Scientist: What are we working with? Here are the two sequences.

The target, the ribonuclease P protein component of Xylella fastidiosa: MNSCKRFPRSARICLRSEYYVAFEQGRRYSSVLLRLHHLPTSGPVRLGLVVSRRVDIRAVNRNRIKRALREVMRQIAYKLVPGDYVVVVRQTAKDVSNAELSVALLSLLRRIGALPLAPIDNAMLPFFERNCSRK

The starting nanobody: EVQLVESGGGLVQTGGSLRLSCTASGSLLGLKLMGWYRQVPGTQYELVAGISSSGRTDYEDSVKGRFTISRDNAKNTLYLQMNSLKPEDTGMYYCAGFDRRLLIDSWGQGTQVTVSS

A model of the two together, with the target as the first chain:
Amino acid sequence: MNSCKRFPRSARICLRSEYYVAFEQGRRYSSVLLRLHHLPTSGPVRLGLVVSRRVDIRAVNRNRIKRALREVMRQIAYKLVPGDYVVVVRQTAKDVSNAELSVALLSLLRRIGALPLAPIDNAMLPFFERNCSRK
Amino acid sequence: EVQLVESGGGLVQTGGSLRLSCTASGSLLGLKLMGWYRQVPGTQYELVAGISSSGRTDYEDSVKGRFTISRDNAKNTLYLQMNSLKPEDTGMYYCAGFDRRLLIDSWGQGTQVTVSS
Repeated sequence: MNSCKRFPRSARICLRSEYYVAFEQGRRYSSVLLRLHHLPTSGPVRLGLVVSRRVDIRAVNRNRIKRALREVMRQIAYKLVPGDYVVVVRQTAKDVSNAELSVALLSLLRRIGALPLAPIDNAMLPFFERNCSRK
Repeated sequence: EVQLVESGGGLVQTGGSLRLSCTASGSLLGLKLMGWYRQVPGTQYELVAGISSSGRTDYEDSVKGRFTISRDNAKNTLYLQMNSLKPEDTGMYYCAGFDRRLLIDSWGQGTQVTVSS
């Protein structure tokens, strides 16, 4: 019944009001590429993405960014603390590769406490993030 | 290996201005992204502003319109111009740099900014 359970494909936040709740009540972490909001809930992991035209006016690039971030979440959702995750993409991300977007999102998920840190990942985190992980 | 040194912090009254500088001891050319972060003791670190190697910028909503980040690669220096300062801007300000892999970071020691009411 359970050994190969996958992240549900329909786990997207669809309602504008749900985005606002995550913005108002969720925990918040920012990096130079992304801002992450996490509203813990008893429900499943869900994902909302905000990639505005300020990042890139071309829909092709905005959709590339969305797909890269969705793929990261699809792969790791089973490890995440339940709740709503909203990722806001910053203008600095316009020309950042898919691999770089993946690293950035994973780093934020570890900082917010949604994903366990591994020993190798600890060695790769910024100095003050390691010193301040007890927040 | 790049070492970053912040300067320009201090005590200022509400409405005042400060300009922070972050000078690298080596080349900035390996740093794909740079930014300013701040922390009030007992709180989480907060992004203030970021800048890419191509010069694209982004700001925390609470500082947008008041702060300006800029980068001078020839001088190996990152700047943060802070205008219309508020007491909630008080904190330790850190310069950070990230290489193209986003795995190796450079951090400064911080410069204190205190805004009195």

Where do they meet?

Colleague: The nanobody covers a hydrophobic loop patch at target Val32 and Leu33, bordered by charged target residues including Arg28, Arg90 and Glu100. All three CDRs and part of the framework take part. Every structure and binding effect here is computed rather than measured. Numbering runs sequentially along each chain, without an antibody scheme, and substitutions are always in the binder.

Scientist: What does Phe98Leu/Asp105Gly do in CDR3?

Colleague: Predicted affinity stays about level. Phe98 rests against target Val32 and leucine loses that contact, while position 105 has no steady partner either way. Binder Tyr37 gains a hydrogen bond to the target Val32 backbone, perhaps compensating. The starting design remains our running best, the incumbent.

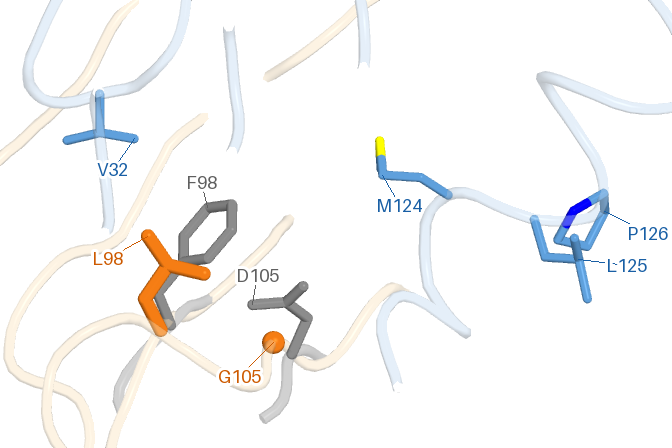
Phe98Leu/Asp105Gly near target Val32 and Pro126, with old side chains gray, new ones orange and target residues blue. Here and below, any dashes link polar atoms that lie close in one sampled model; some don't hold up in repeat predictions, and the text doesn't count them.

Scientist: And Phe98Leu alone?

Colleague: Again, predicted affinity hardly moves. The smaller leucine only grazes target Val32, and binder Trp107 leaves target Pro126 and Phe127. Those contacts seem dispensable here.

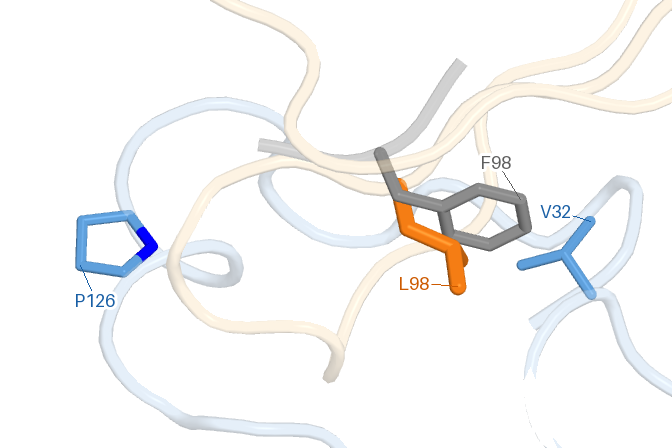
Phe98Leu with target Val32 and Pro126.

Scientist: What about Leu102Gly, further along CDR3?

Colleague: It makes little difference to predicted affinity. Leu102 lies against target Leu33 and Glu100, and glycine gives that up, so this packing apparently contributes little.

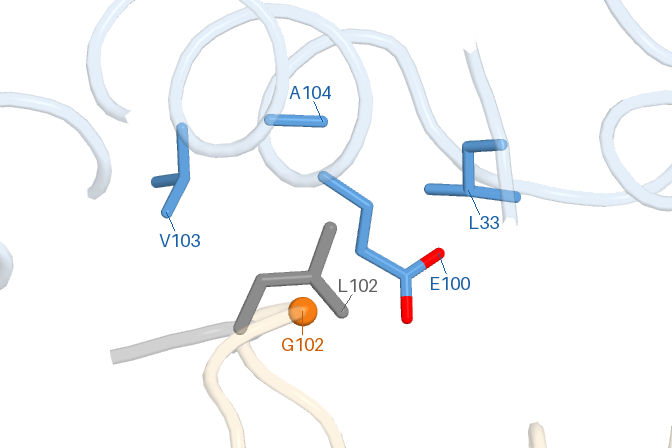
Leu102Gly with target Leu33, Glu100, Val103 and Ala104.

Scientist: How does Asp58Tyr/Leu103Glu fare?

Colleague: Predicted affinity falls sharply. In CDR2, Asp58 forms a salt bridge with target Arg90 and a hydrogen bond to the target Gln91 backbone. In CDR3, Leu103 touches target Met124. The mutant removes the bridging charge and makes a hydrophobic residue acidic, but it has no reliable pose, and this pair cannot separate the effects.

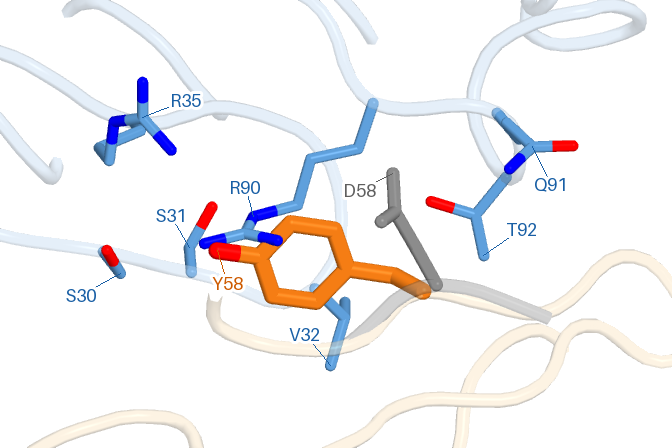
Asp58Tyr laid onto the earlier pose, near target Arg90 and Gln91.

Scientist: What happens with Gly35Arg in CDR1?

Colleague: There is a large fall in predicted affinity. Gly35 just brushes target Val32, so a long, charged side chain may lack room. That is an inference, since the mutant cannot be placed confidently.

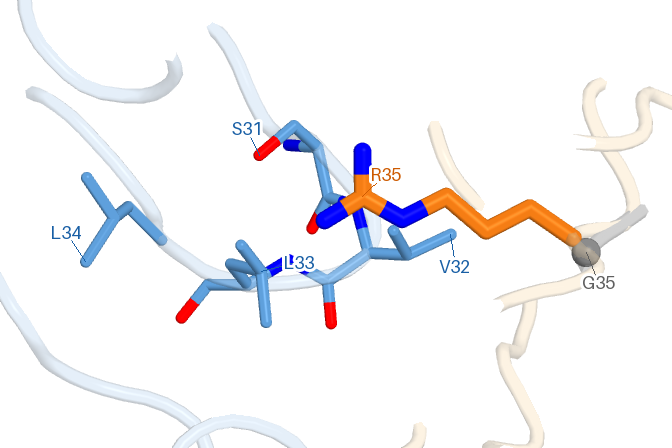
Gly35Arg laid onto the earlier pose, beside target Ser31 through Leu34.

Scientist: And Thr57Asn in CDR2?

Colleague: Predicted affinity is essentially unchanged. Both polar side chains only skim target Gln91 and Thr92, leaving little to gain or lose.

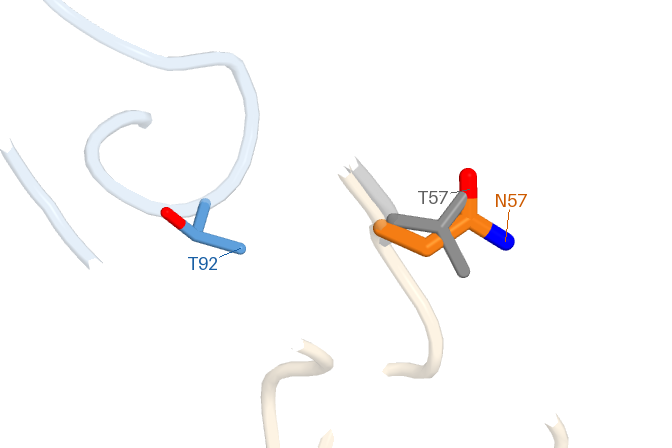
Thr57Asn with target Thr92.

Scientist: What comes of Leu33Glu/Leu102Met?

Colleague: Predicted affinity falls steeply, and no dependable pose emerges. Binder Leu33, in CDR1, sits on target Val32 and Leu33, where burying a carboxylate would probably be costly. Position 102 tolerates glycine, which points suspicion toward the glutamate, but neither substitution is isolated.

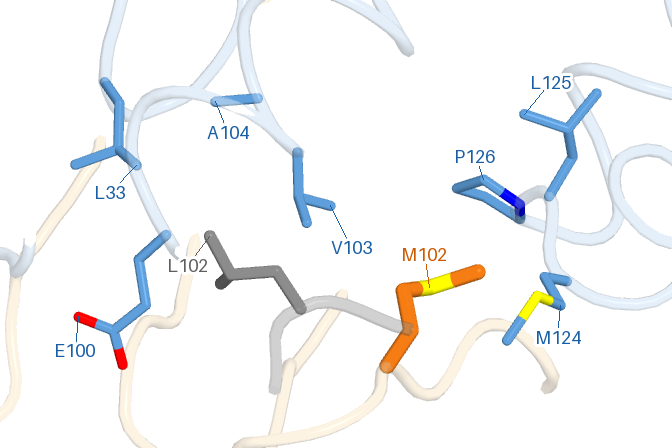
Leu102Met laid onto the earlier pose, near target Leu33 and Glu100.

Scientist: What does Asp58Arg do?

Colleague: Predicted affinity falls a long way. The binding geometry is uncertain, but replacing the salt bridge with a positive charge facing target Arg90 would plausibly turn attraction into repulsion.

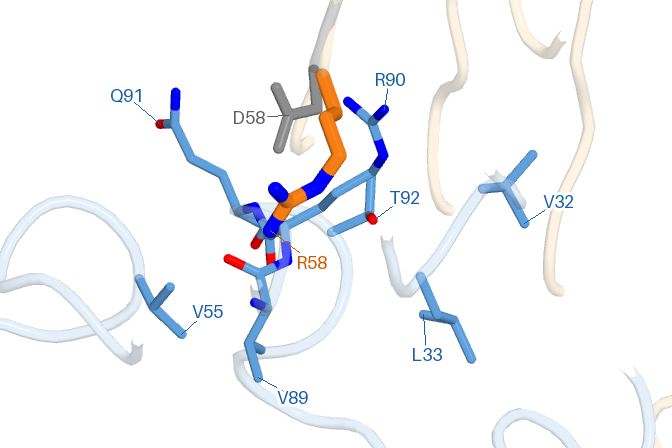
Asp58Arg laid onto the earlier pose, near target Arg90, Gln91 and Thr92.

Scientist: How about Gly35Tyr?

Colleague: This also brings a large fall in predicted affinity, with no trustworthy pose. Neutral tyrosine and charged arginine both fare badly, suggesting that bulk beside target Val32 is the shared problem.

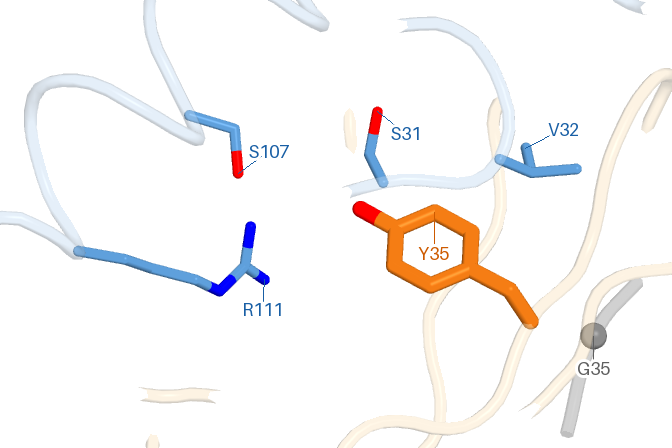
Gly35Tyr with target Ser31, Val32, Ser107 and Arg111.

Scientist: And Asp58Tyr by itself?

Colleague: Predicted affinity falls heavily, so the earlier pair's loss does not require Leu103Glu. The pose is unresolved, but tyrosine cannot supply the negative charge that Asp58 offers target Arg90.

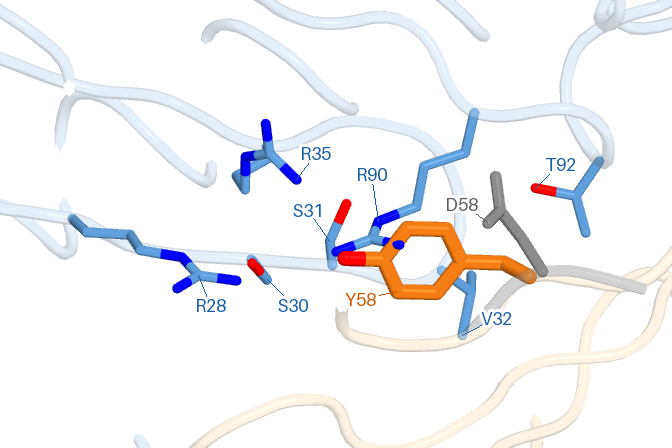
Asp58Tyr laid onto the earlier pose, near target Arg28, Arg35 and Arg90.

Scientist: What about Ile104Lys in CDR3?

Colleague: Predicted affinity rises greatly, and this mutant replaces the starting design as the incumbent. Neither isoleucine nor lysine holds a steady target contact, so local contacts don't explain it. The pose shifts: binder Leu33 reaches target Val96, and binder Tyr37 meets target Ser31 and hydrogen-bonds to the target Val32 backbone. Meanwhile, binder Phe98 leaves target Val32, and binder Lys32 and Leu102 stop packing against target Glu100.

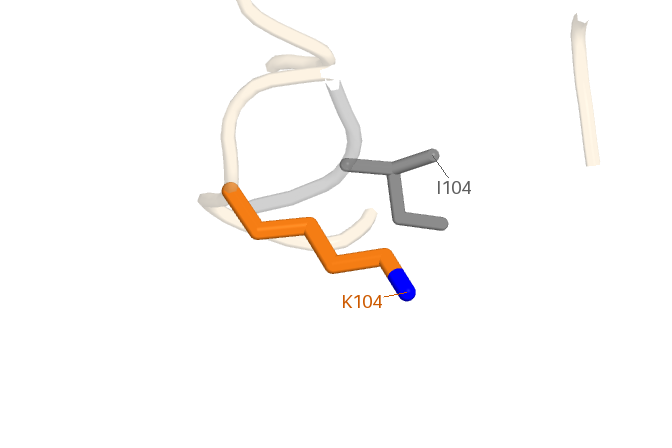
Ile104Lys, with no target residue close enough to draw.

Scientist: On that background, what does Phe98Leu/Arg100Val do?

Colleague: Predicted affinity rises, and both substitutions join the incumbent. In the shifted pose, Phe98 lies against target Glu100 and Val103, on a helix. Leucine keeps those contacts and adds target Ala104. Binder Val100 gives up arginine's salt bridge to target Glu100, but still touches that residue and adds target Val103. Compact hydrophobic side chains may fit this helix better, though neither substitution earns the credit alone. The earlier Phe98Leu result comes from a different pose.

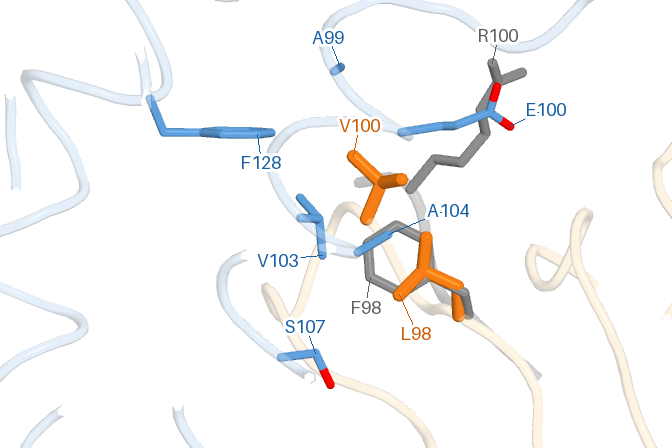
Phe98Leu/Arg100Val with the old binder laid onto the new pose, near target Glu100, Val103 and Ala104.

Scientist: How does Leu33Ser fare in CDR1?

Colleague: It gives a rise in predicted affinity and becomes the incumbent. The leucine sits against target Leu33, Val96 and Glu100. Serine contacts target Val32 and Leu33, and hydrogen-bonds to target Glu100 through both backbone and side chain. Binder Ser53 also gains a hydrogen bond to that glutamate, although binder Tyr37 and Ser54 lose theirs elsewhere. A small hydrogen-bond donor seems to suit this boundary between hydrophobic patch and acid.

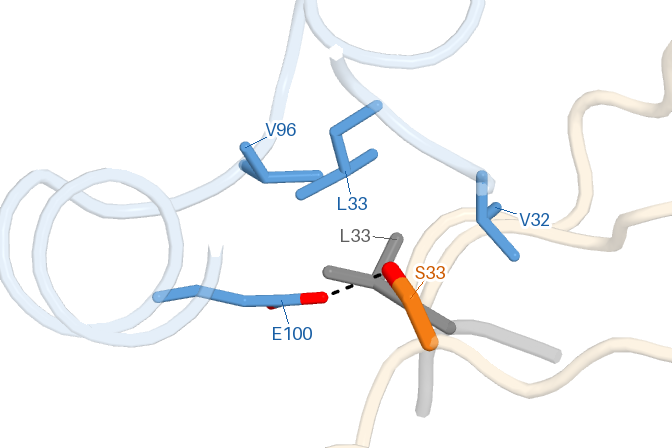
Leu33Ser with target Val32, Leu33, Val96 and Glu100.

Scientist: What happens with the reversion Lys104Ile?

Colleague: Predicted affinity holds about steady, and the incumbent keeps lysine. Either residue only grazes target Val103, Ser107 and Arg110. Lysine's earlier advantage evidently depends on context; perhaps the later substitutions now support the pose without it.

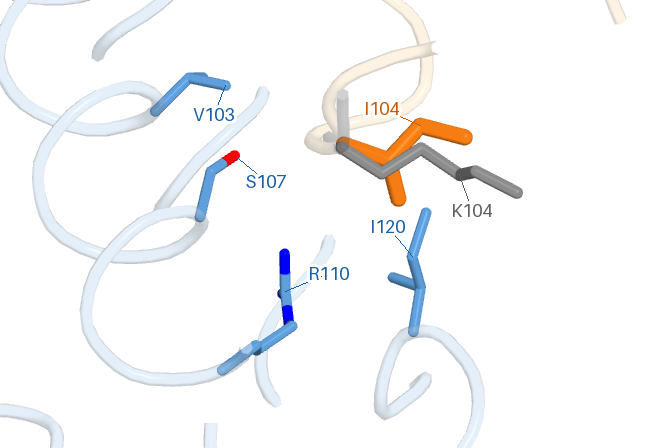
Lys104Ile with target Val103, Ser107, Arg110 and Ile120.

Scientist: And Asp58Tyr/Leu98Phe?

Colleague: Predicted affinity falls far below the incumbent's. Tyr58 touches and hydrogen-bonds to target Arg90, but the salt bridge is gone. Phe98 keeps target Val103 while trading target Glu100 and Ala104 for Ser107. The pose shifts, and binder Gln44 and Thr57 lose hydrogen bonds. The missing charge fits the other results at position 58, though phenylalanine may contribute.

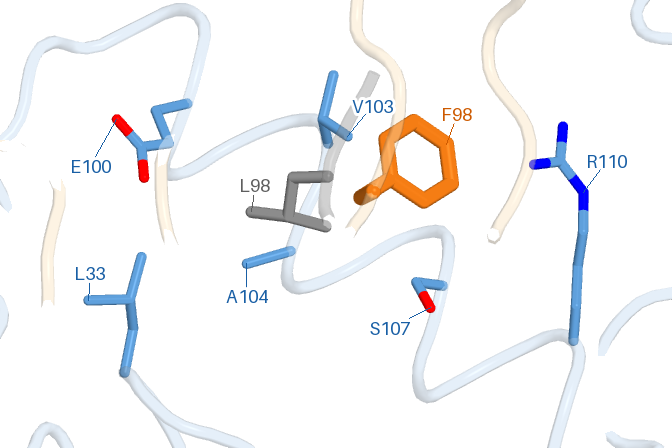
Leu98Phe with target Glu100, Val103, Ala104 and Ser107.

Scientist: What does Asp99Ala do in CDR3?

Colleague: There is no appreciable change in predicted affinity. Both residues scarcely reach target Val103, so this acid seems to do little at the interface.

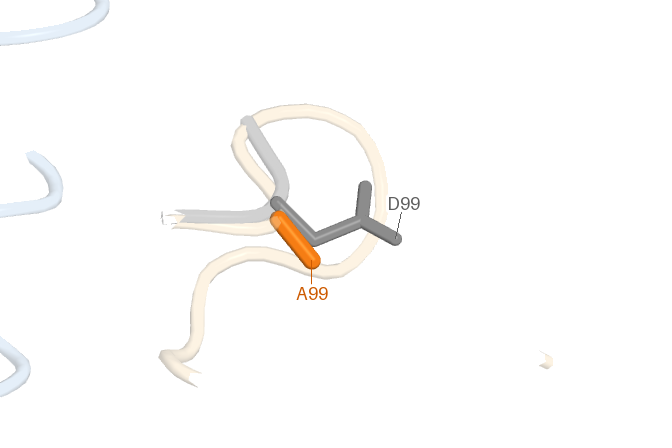
Asp99Ala, with no target residue close enough to draw.

Scientist: How about Ser54Pro/Thr57Ser in CDR2?

Colleague: Predicted affinity stays much the same, so the incumbent stands. Proline settles against target Asp95 and Val96, where Ser54 only brushes the former, but the added contact brings no clear benefit. Ser57 retains the hydrogen bond to target Gln91, which uses the binder's backbone and so need not depend on threonine.

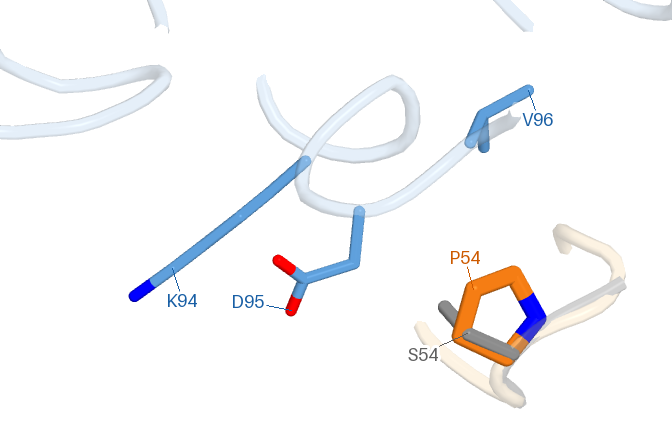
Ser54Pro with target Lys94, Asp95 and Val96.

Scientist: Which design comes out best overall?

Colleague: The one carrying Leu33Ser/Phe98Leu/Arg100Val/Ile104Lys. Its predicted affinity is far above the starting design's, and its interface is modelled with confidence.

Its sequence is: EVQLVESGGGLVQTGGSLRLSCTASGSLLGLKSMGWYRQVPGTQYELVAGISSSGRTDYEDSVKGRFTISRDNAKNTLYLQMNSLKPEDTGMYYCAGLDVRLLKDSWGQGTQVTVSS

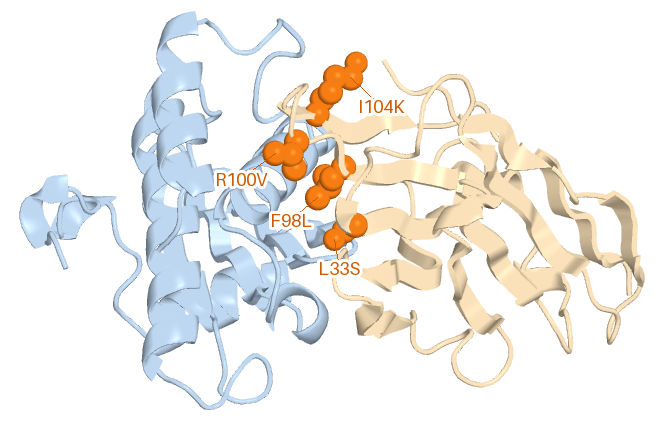
The final complex, with the target pale blue, the binder pale orange and side chains that differ from the start as orange spheres.

Scientist: So what does this target want from a binder?

Colleague: The predictions most consistently favor aspartate at binder position 58, paired with target Arg90, and glycine at 35, beside target Val32. In the final pose, they favor serine at binder position 33, hydrogen-bonding to target Glu100. They also favor compact hydrophobic residues at 98 and 100, taken together, against the target helix around Val103. Binder framework residues Tyr37, Gln44 and Leu47 cover target Arg28 through Val32, though no substitution tests their importance.

The predictions argue against tyrosine or arginine at binder positions 58 and 35 and, less certainly, against an acid at 33. Positions 54, 57, 99 and 102 tolerate some change in the backgrounds examined. Lysine at 104 is favored at first but is interchangeable with isoleucine in the final design, so a substitution's predicted value needs rechecking whenever the pose or nearby residues change.